Client: The target is Transcription regulator PadR N-terminal domain-containing protein, from bacteria: MKTSLTEELILGILSEHSEHGYNIEKIIETRGMRKWTDIGFSSIYYVLDKLEKKGLASGKNANGKEKKEYSITEFGLNVLREKTKKRIEERMPANTHLMTGLANSTVLDGVEVADSLLKRKIRLERDLINLKEKAKEKNTAARSAARLFGLSERLILAELEWLNEEMGEVKK

The starting design is a 64-residue minibinder: MSERERERRRLRRRKRRIERIIEELRELQKDDGLSKDHKELVRAIIRLAIKELKRLERELRRLQ

The predicted pose of the binder on its target:
Amino acid sequence: MKTSLTEELILGILSEHSEHGYNIEKIIETRGMRKWTDIGFSSIYYVLDKLEKKGLASGKNANGKEKKEYSITEFGLNVLREKTKKRIEERMPANTHLMTGLANSTVLDGVEVADSLLKRKIRLERDLINLKEKAKEKNTAARSAARLFGLSERLILAELEWLNEEMGEVKK
Amino acid sequence: MSERERERRRLRRRKRRIERIIEELRELQKDDGLSKDHKELVRAIIRLAIKELKRLERELRRLQ
Repeated sequence: MKTSLTEELILGILSEHSEHGYNIEKIIETRGMRKWTDIGFSSIYYVLDKLEKKGLASGKNANGKEKKEYSITEFGLNVLREKTKKRIEERMPANTHLMTGLANSTVLDGVEVADSLLKRKIRLERDLINLKEKAKEKNTAARSAARLFGLSERLILAELEWLNEEMGEVKK
Repeated sequence: MSERERERRRLRRRKRRIERIIEELRELQKDDGLSKDHKELVRAIIRLAIKELKRLERELRRLQ
């Protein structure tokens, strides 16, 4: 069964309990999911419709045009379990945009590279501040949230360490 | 167009790119939200950029 990352994240929300479509978008925003995955260009309702057509989720509507309440199906839970295992086990390339830019950096002057690295450093430091603020919110007490914030912080700090070394050469 | 003139055009384009970076960095230095470390790095990059502009200007004079 093919599933997008967006479909899998929404199934994950539904695996915790049933939800109305409006609340799913609020949960995605509250958990900061847009910062580490590309959820942004499909309507949540479009994705819920696809999940229902695939038999992975089921919507119930008591009042016709009112918001449906969605639940994960037994088949959906089995698919989600398989996909979740594979997402954790399999190594996919990370930072592909950055790595591509570094690989081609010789087309730039050394000044241009230094300027770009400085701009990245500033943005990454801003990301670290935002991550730490999100980690303090009460809705981040779940074990899965702790794993995500812990790994994300460590990855940012490691990249900043590398950036600081590169920028240290500029100061000399 | 001659190869010499083509090379002079490339050097002038490089010079303009570096000049724009200096201009942008000088504007960034005015940002009150910039840390002391960031301001120090900006100054270092501007120094590097000025050194490179001088090198390009010498090369342009040689291709005259």

How does it sit on the target?

Consultant: Every structure and binding outcome here is computed, not measured. Residues numbered above 100 are the target's, and the rest are the binder's.

Two binder helices lie against a mostly helical site. On helix 1, I21 rests against V111, E112 and D115, while R14, R17 and E24 form salt bridges with D109, E112 and K119. On helix 2, L41, A44, I45, L48 and A49 cover a patch that includes V111, A114, L118, M167 and V170. Nearby, H38 meets I122 and E125, and D37 and E40 pair with target lysines.

Client: What does the replacement H38Q do?

Consultant: It is predicted to be helpful. Glutamine lies against I122 and hydrogen-bonds to E125 just as histidine does, so the contacts don't explain the gain. This variant becomes the parent sequence, the best so far, which later variants are built on and compared with.

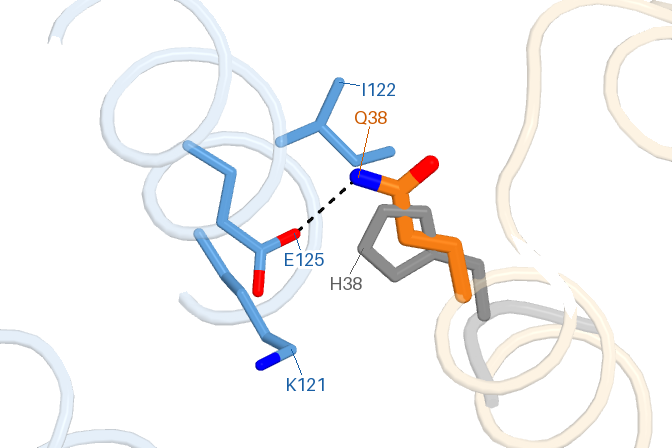
H38Q near target K121, I122 and E125, with the old side chain gray, the new one orange and target residues blue. Only one of the repeated predictions is pictured each time, with dashes for its possible hydrogen bonds; the text counts only contacts that most of the models share.

Client: How about E40S, also on helix 2?

Consultant: It is predicted to be harmless, but brings no gain and isn't kept. In this parent sequence E40 has no stable partner, and serine only grazes K171.

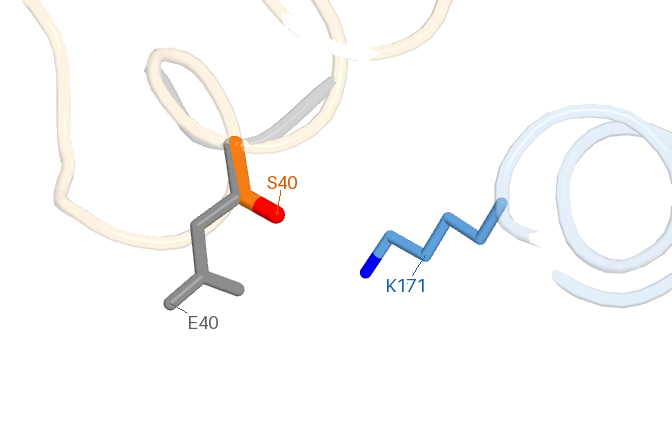
E40S beside target K171.

Client: And I21Y, on helix 1?

Consultant: That variant is less likely to bind, by the model. Tyrosine stays against E112 and D115 and adds a hydrogen bond to E112, but loses V111. A salt bridge from R17 to D109 also goes. Isoleucine's nonpolar fit with V111 may be worth more than the new bond.

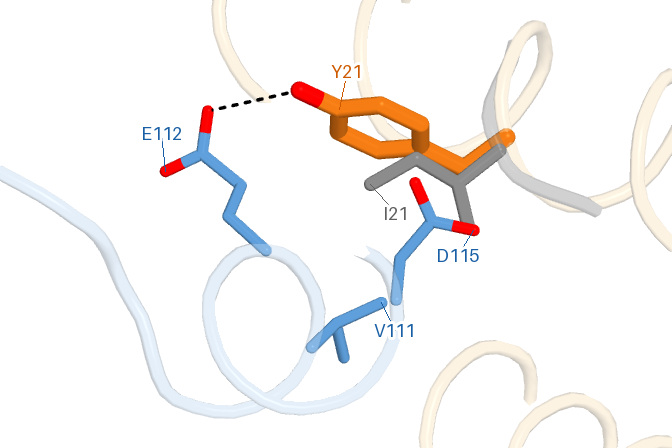
I21Y with target V111, E112 and D115.

Client: What happens with I18L?

Consultant: The prediction is essentially unchanged, so I18 stays. A faint touch on D109 gives way to packing against V111, while A49 loses its V111 contact, perhaps an even trade.

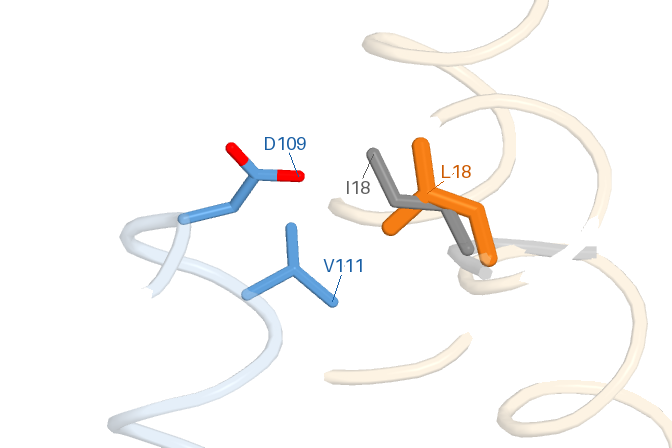
I18L near target D109 and V111.

Client: What about V42W, on helix 2?

Consultant: It is predicted to be harmful. Tryptophan leans on L118, which valine hardly reaches, but A49 comes away from V111. The bulky ring may disturb how the helix sits.

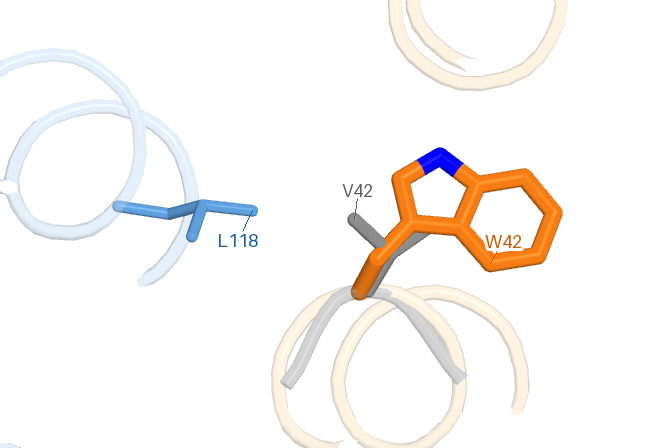
V42W beside target L118.

Client: How does L25N fare, on helix 1?

Consultant: It is predicted to be advantageous and joins the parent sequence. Leucine only skims D115 and L118, whereas asparagine hydrogen-bonds to D115. An amide probably suits that carboxylate better than a hydrocarbon does. The packing shifts too: I45 trades L118 for D115 and V170, and A49 loosens from V111.

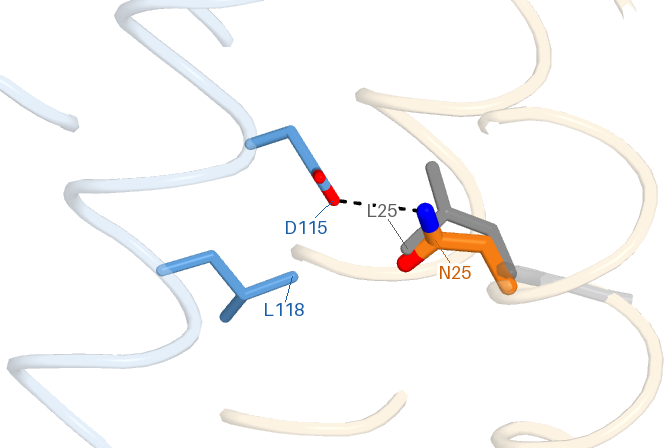
L25N with target D115 and L118.

Client: And E24D, next door?

Consultant: It is predicted to be tolerated, without displacing the parent sequence. E24 bridges to K119 but sits near the like-charged D115. The shorter aspartate engages neither, so losing an attraction and a repulsion may cancel out.

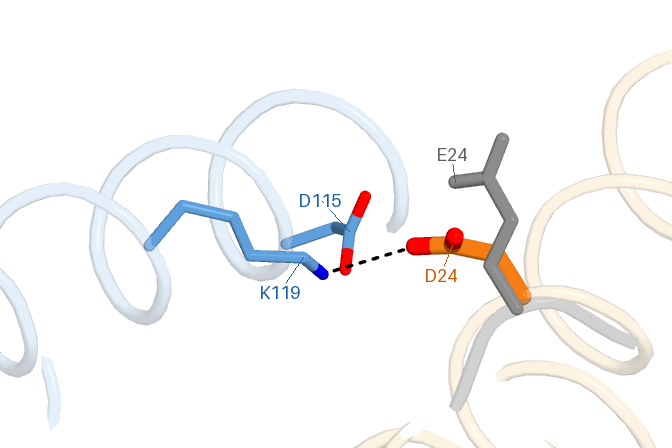
E24D near target D115 and K119.

Client: What does L34M+A44P do?

Consultant: The pair is predicted to be severely damaging. In the loop, methionine keeps leucine's contact with I122. On helix 2, proline meets K171 instead of alanine's V170, while D37 loses its bridge to K171 and I45 loses V170. Proline tends to distort helices, making it the likelier cause, though neither replacement is tested alone.

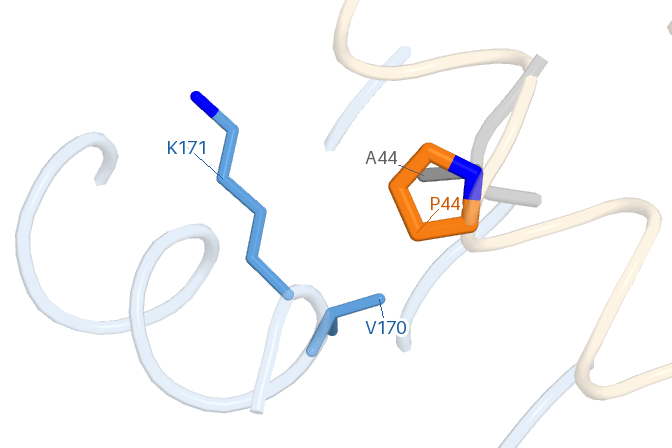
A44P with target V170 and K171.

Client: How about I45V?

Consultant: It comes out neutral in the model, and I45 stays. Isoleucine touches A114, D115 and V170, while valine touches D115 and L118. Either branched nonpolar side chain seems to serve.

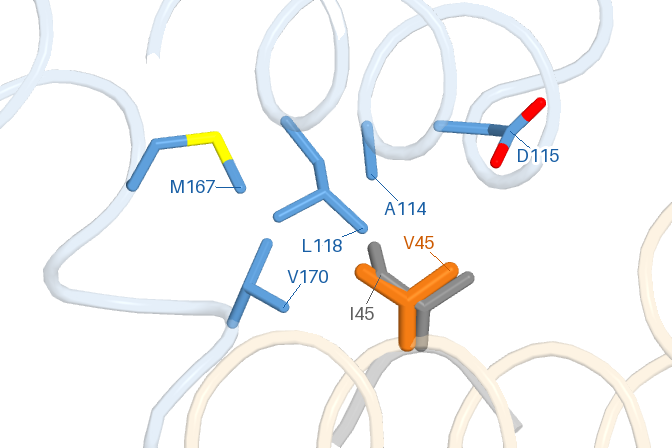
I45V among target A114, D115, L118, M167 and V170.

Client: And I21S?

Consultant: By the model, this variant is less likely to bind. Serine hydrogen-bonds to D115 but gives up isoleucine's packing against V111, E112 and D115. Helix 2 picks up contacts with K171, L118 and V111, though I45 loses V170. Both serine and tyrosine leave V111, which suggests position 21 needs that nonpolar contact.

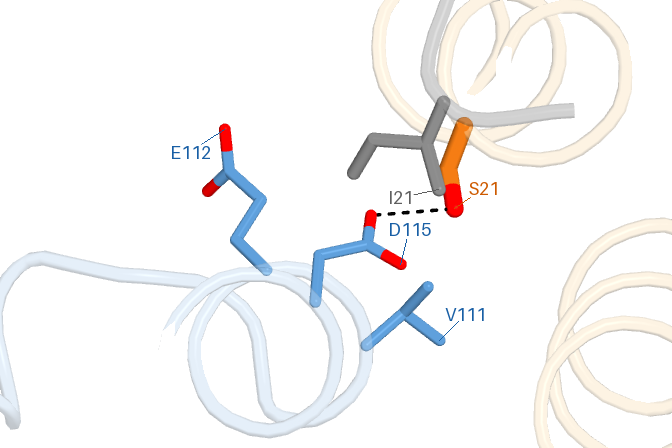
I21S with target V111, E112 and D115.

Client: What comes of Q38Y?

Consultant: It is predicted to be very harmful. Tyrosine keeps glutamine's I122 contact and E125 hydrogen bond, adds packing against K121 and E125, and bonds to the K121 backbone. D37 even escapes the like charge of E125. These contacts don't explain the drop, though the ring may be too large here.

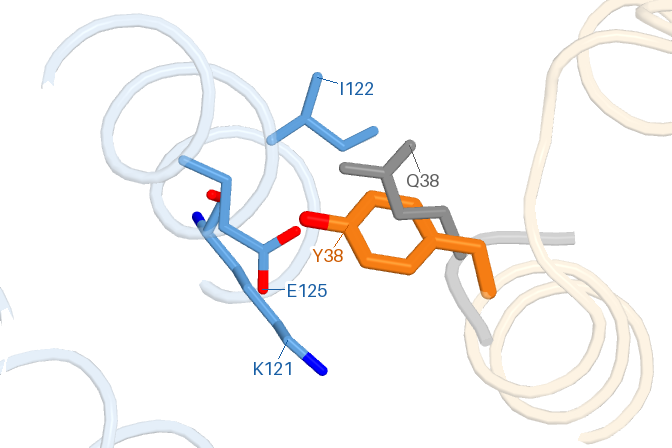
Q38Y near target K121, I122 and E125.

Client: What about E24N+A49G?

Consultant: Together they are predicted to be harmless, and neither is kept. Like aspartate, asparagine gives up both the K119 bridge and the D115 repulsion. At position 49, alanine and glycine alike only brush V111.

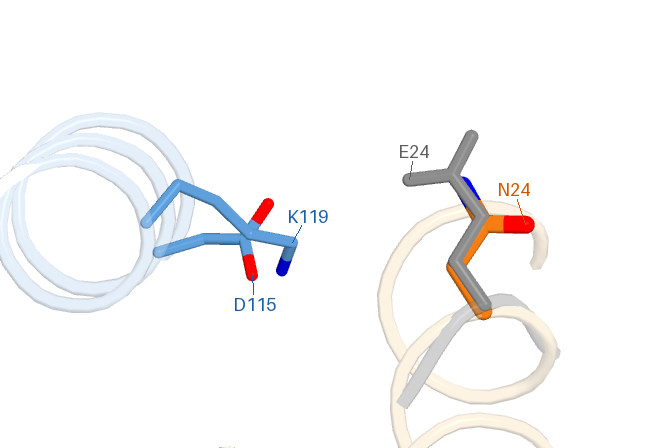
E24N near target D115 and K119.

Client: And R17N, on helix 1?

Consultant: It is predicted to be tolerated, leaving the parent sequence as it is. The salt bridge to E112 dwindles to a slight touch, so that bridge appears dispensable.

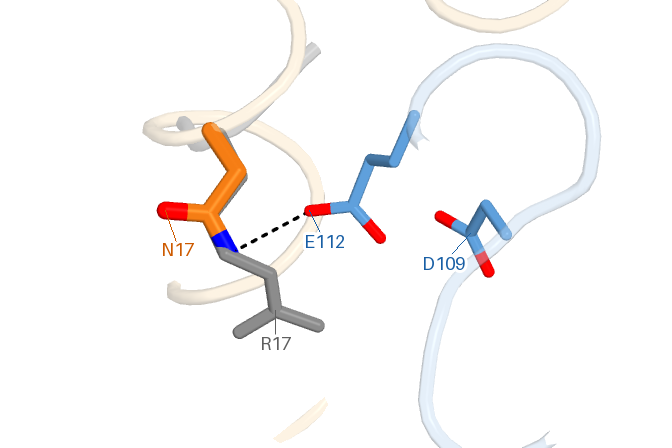
R17N with target D109 and E112.

Client: How does L41I+V42A do?

Consultant: This variant is more likely to bind, by the model, and becomes the parent sequence. Isoleucine keeps leucine's contacts with L118, K121, M167 and K171. Alanine draws back from L118, which V42 had come to rest against. I45 moves from V170 to L118, and L28 gains I122. The helices may settle more snugly, but neither replacement can be credited alone.

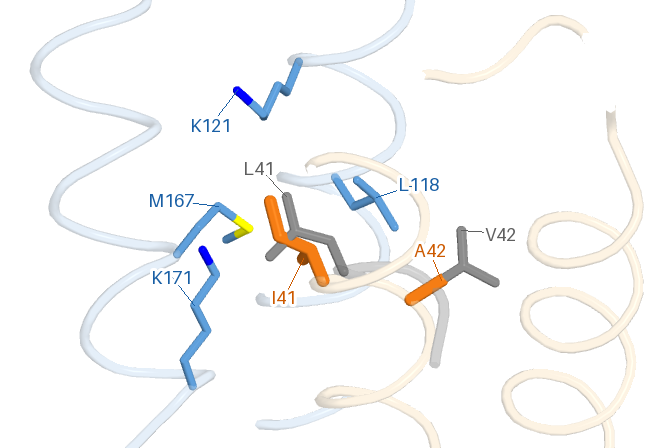
L41I+V42A among target L118, K121, M167 and K171.

Client: What of L48K+A49G, further along helix 2?

Consultant: The predicted effect is neutral, so neither carries forward. Lysine lies against V170 as leucine does, and position 49 still has only a glancing contact with V111.

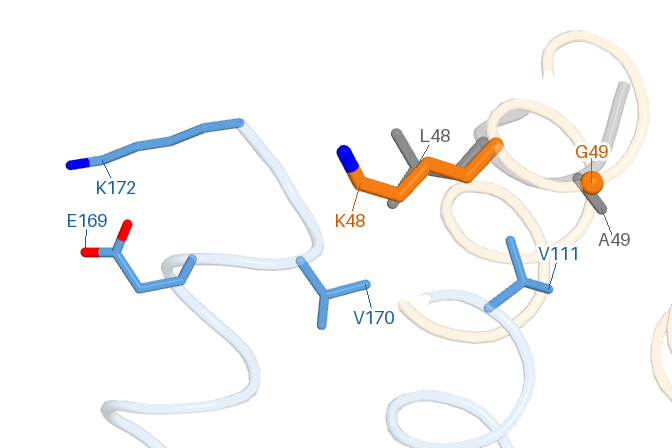
L48K+A49G near target V111, E169, V170 and K172.

Client: And L48K alone?

Consultant: It is predicted to be harmless, and L48 stays. The V170 contact survives, probably because lysine's long hydrocarbon stem can stand in for leucine.

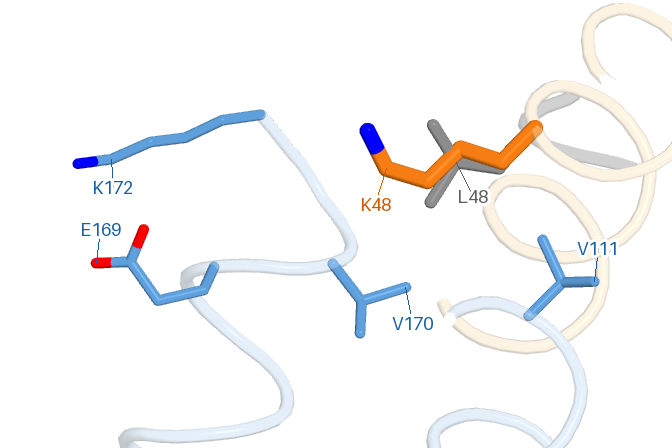
L48K near target V111, E169, V170 and K172.

Client: What does E40S do in the current parent sequence?

Consultant: Again it is predicted to be tolerated and isn't adopted. Here E40 both rests against K171 and forms a salt bridge with it. Serine offers that lysine a hydrogen bond, which seems to suffice.

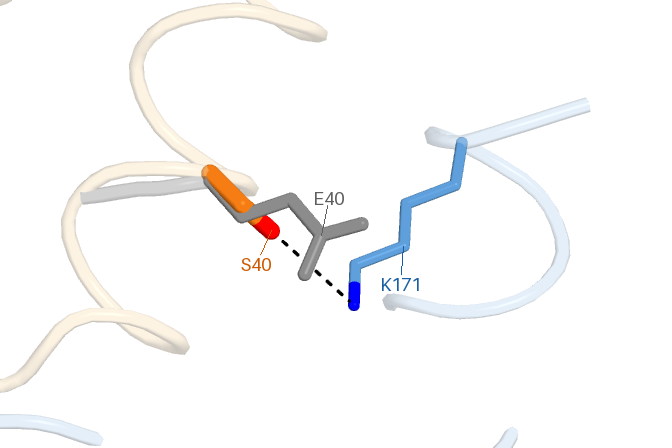
E40S beside target K171.

Client: How about D37L+A44K?

Consultant: This variant is far less likely to bind, by the model. In the parent sequence, D37 bridges to K121 and K171, and A44 sits against V170. The variant can't be placed reliably on the target, so there are no new contacts to read. Removing an acid and adding a long, positive side chain near target lysines could each hurt, but their shares can't be separated.

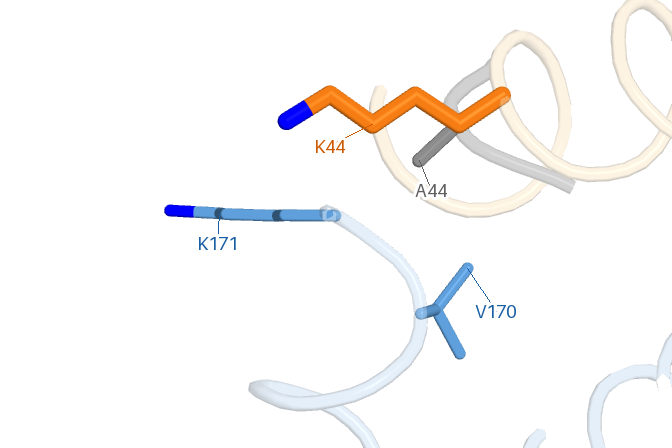
A44K with target V170 and K171.

Client: And E40S+L48K?

Consultant: The pair is predicted to be harmless, as each is alone, and the parent sequence stands. Serine swaps the K171 salt bridge for a hydrogen bond. Lysine keeps V170 and adds a hydrogen bond to the K172 backbone, with no evident benefit.

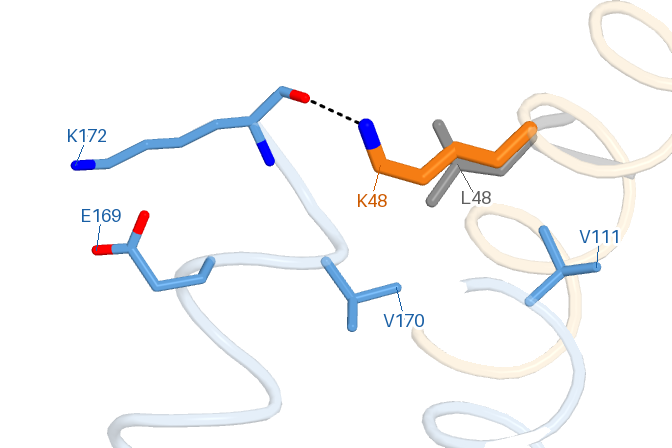
L48K with target V111, E169, V170 and K172.

Client: Which design is best overall?

Consultant: The one carrying L25N+H38Q+L41I+V42A. By the model, it is far more likely to bind than the start, and its interface is predicted with confidence: MSERERERRRLRRRKRRIERIIEENRELQKDDGLSKDQKEIARAIIRLAIKELKRLERELRRLQ

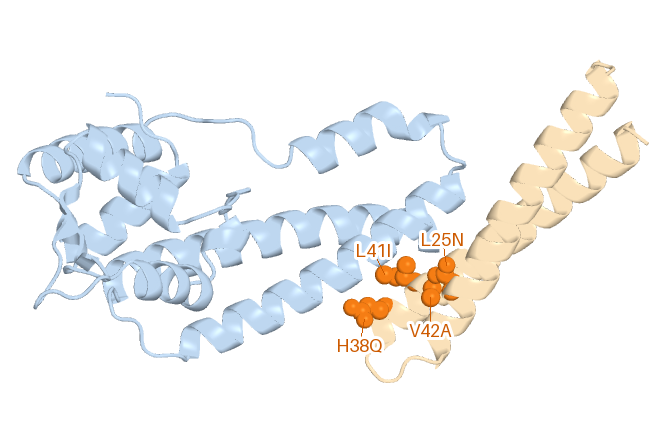
The final complex, with the target pale blue, the binder pale orange and the side chains changed by L25N+H38Q+L41I+V42A as orange spheres.

Client: So what does this target want from a binder?

Consultant: The predictions favor a core of medium-sized nonpolar side chains: I21 against V111, I41 against L118 and M167, and isoleucine or valine at 45. Beside them, they favor alanine at 44, facing V170, and alanine at 42, at least together with I41.

Around the core, they favor amides facing the target's acids, with N25 at D115 and Q38 at E125. D37 is probably worth keeping for K121 and K171, although it is never changed alone. Positions 17, 18, 24, 40, 48 and 49 accept the replacements tried, even where a salt bridge is lost.

The predictions argue against large aromatic rings at 21, 38 and 42, serine at 21, and the pairs that put proline or lysine at 44. Extra contacts alone are a poor guide here, since a side chain's size and chemistry appear to matter more.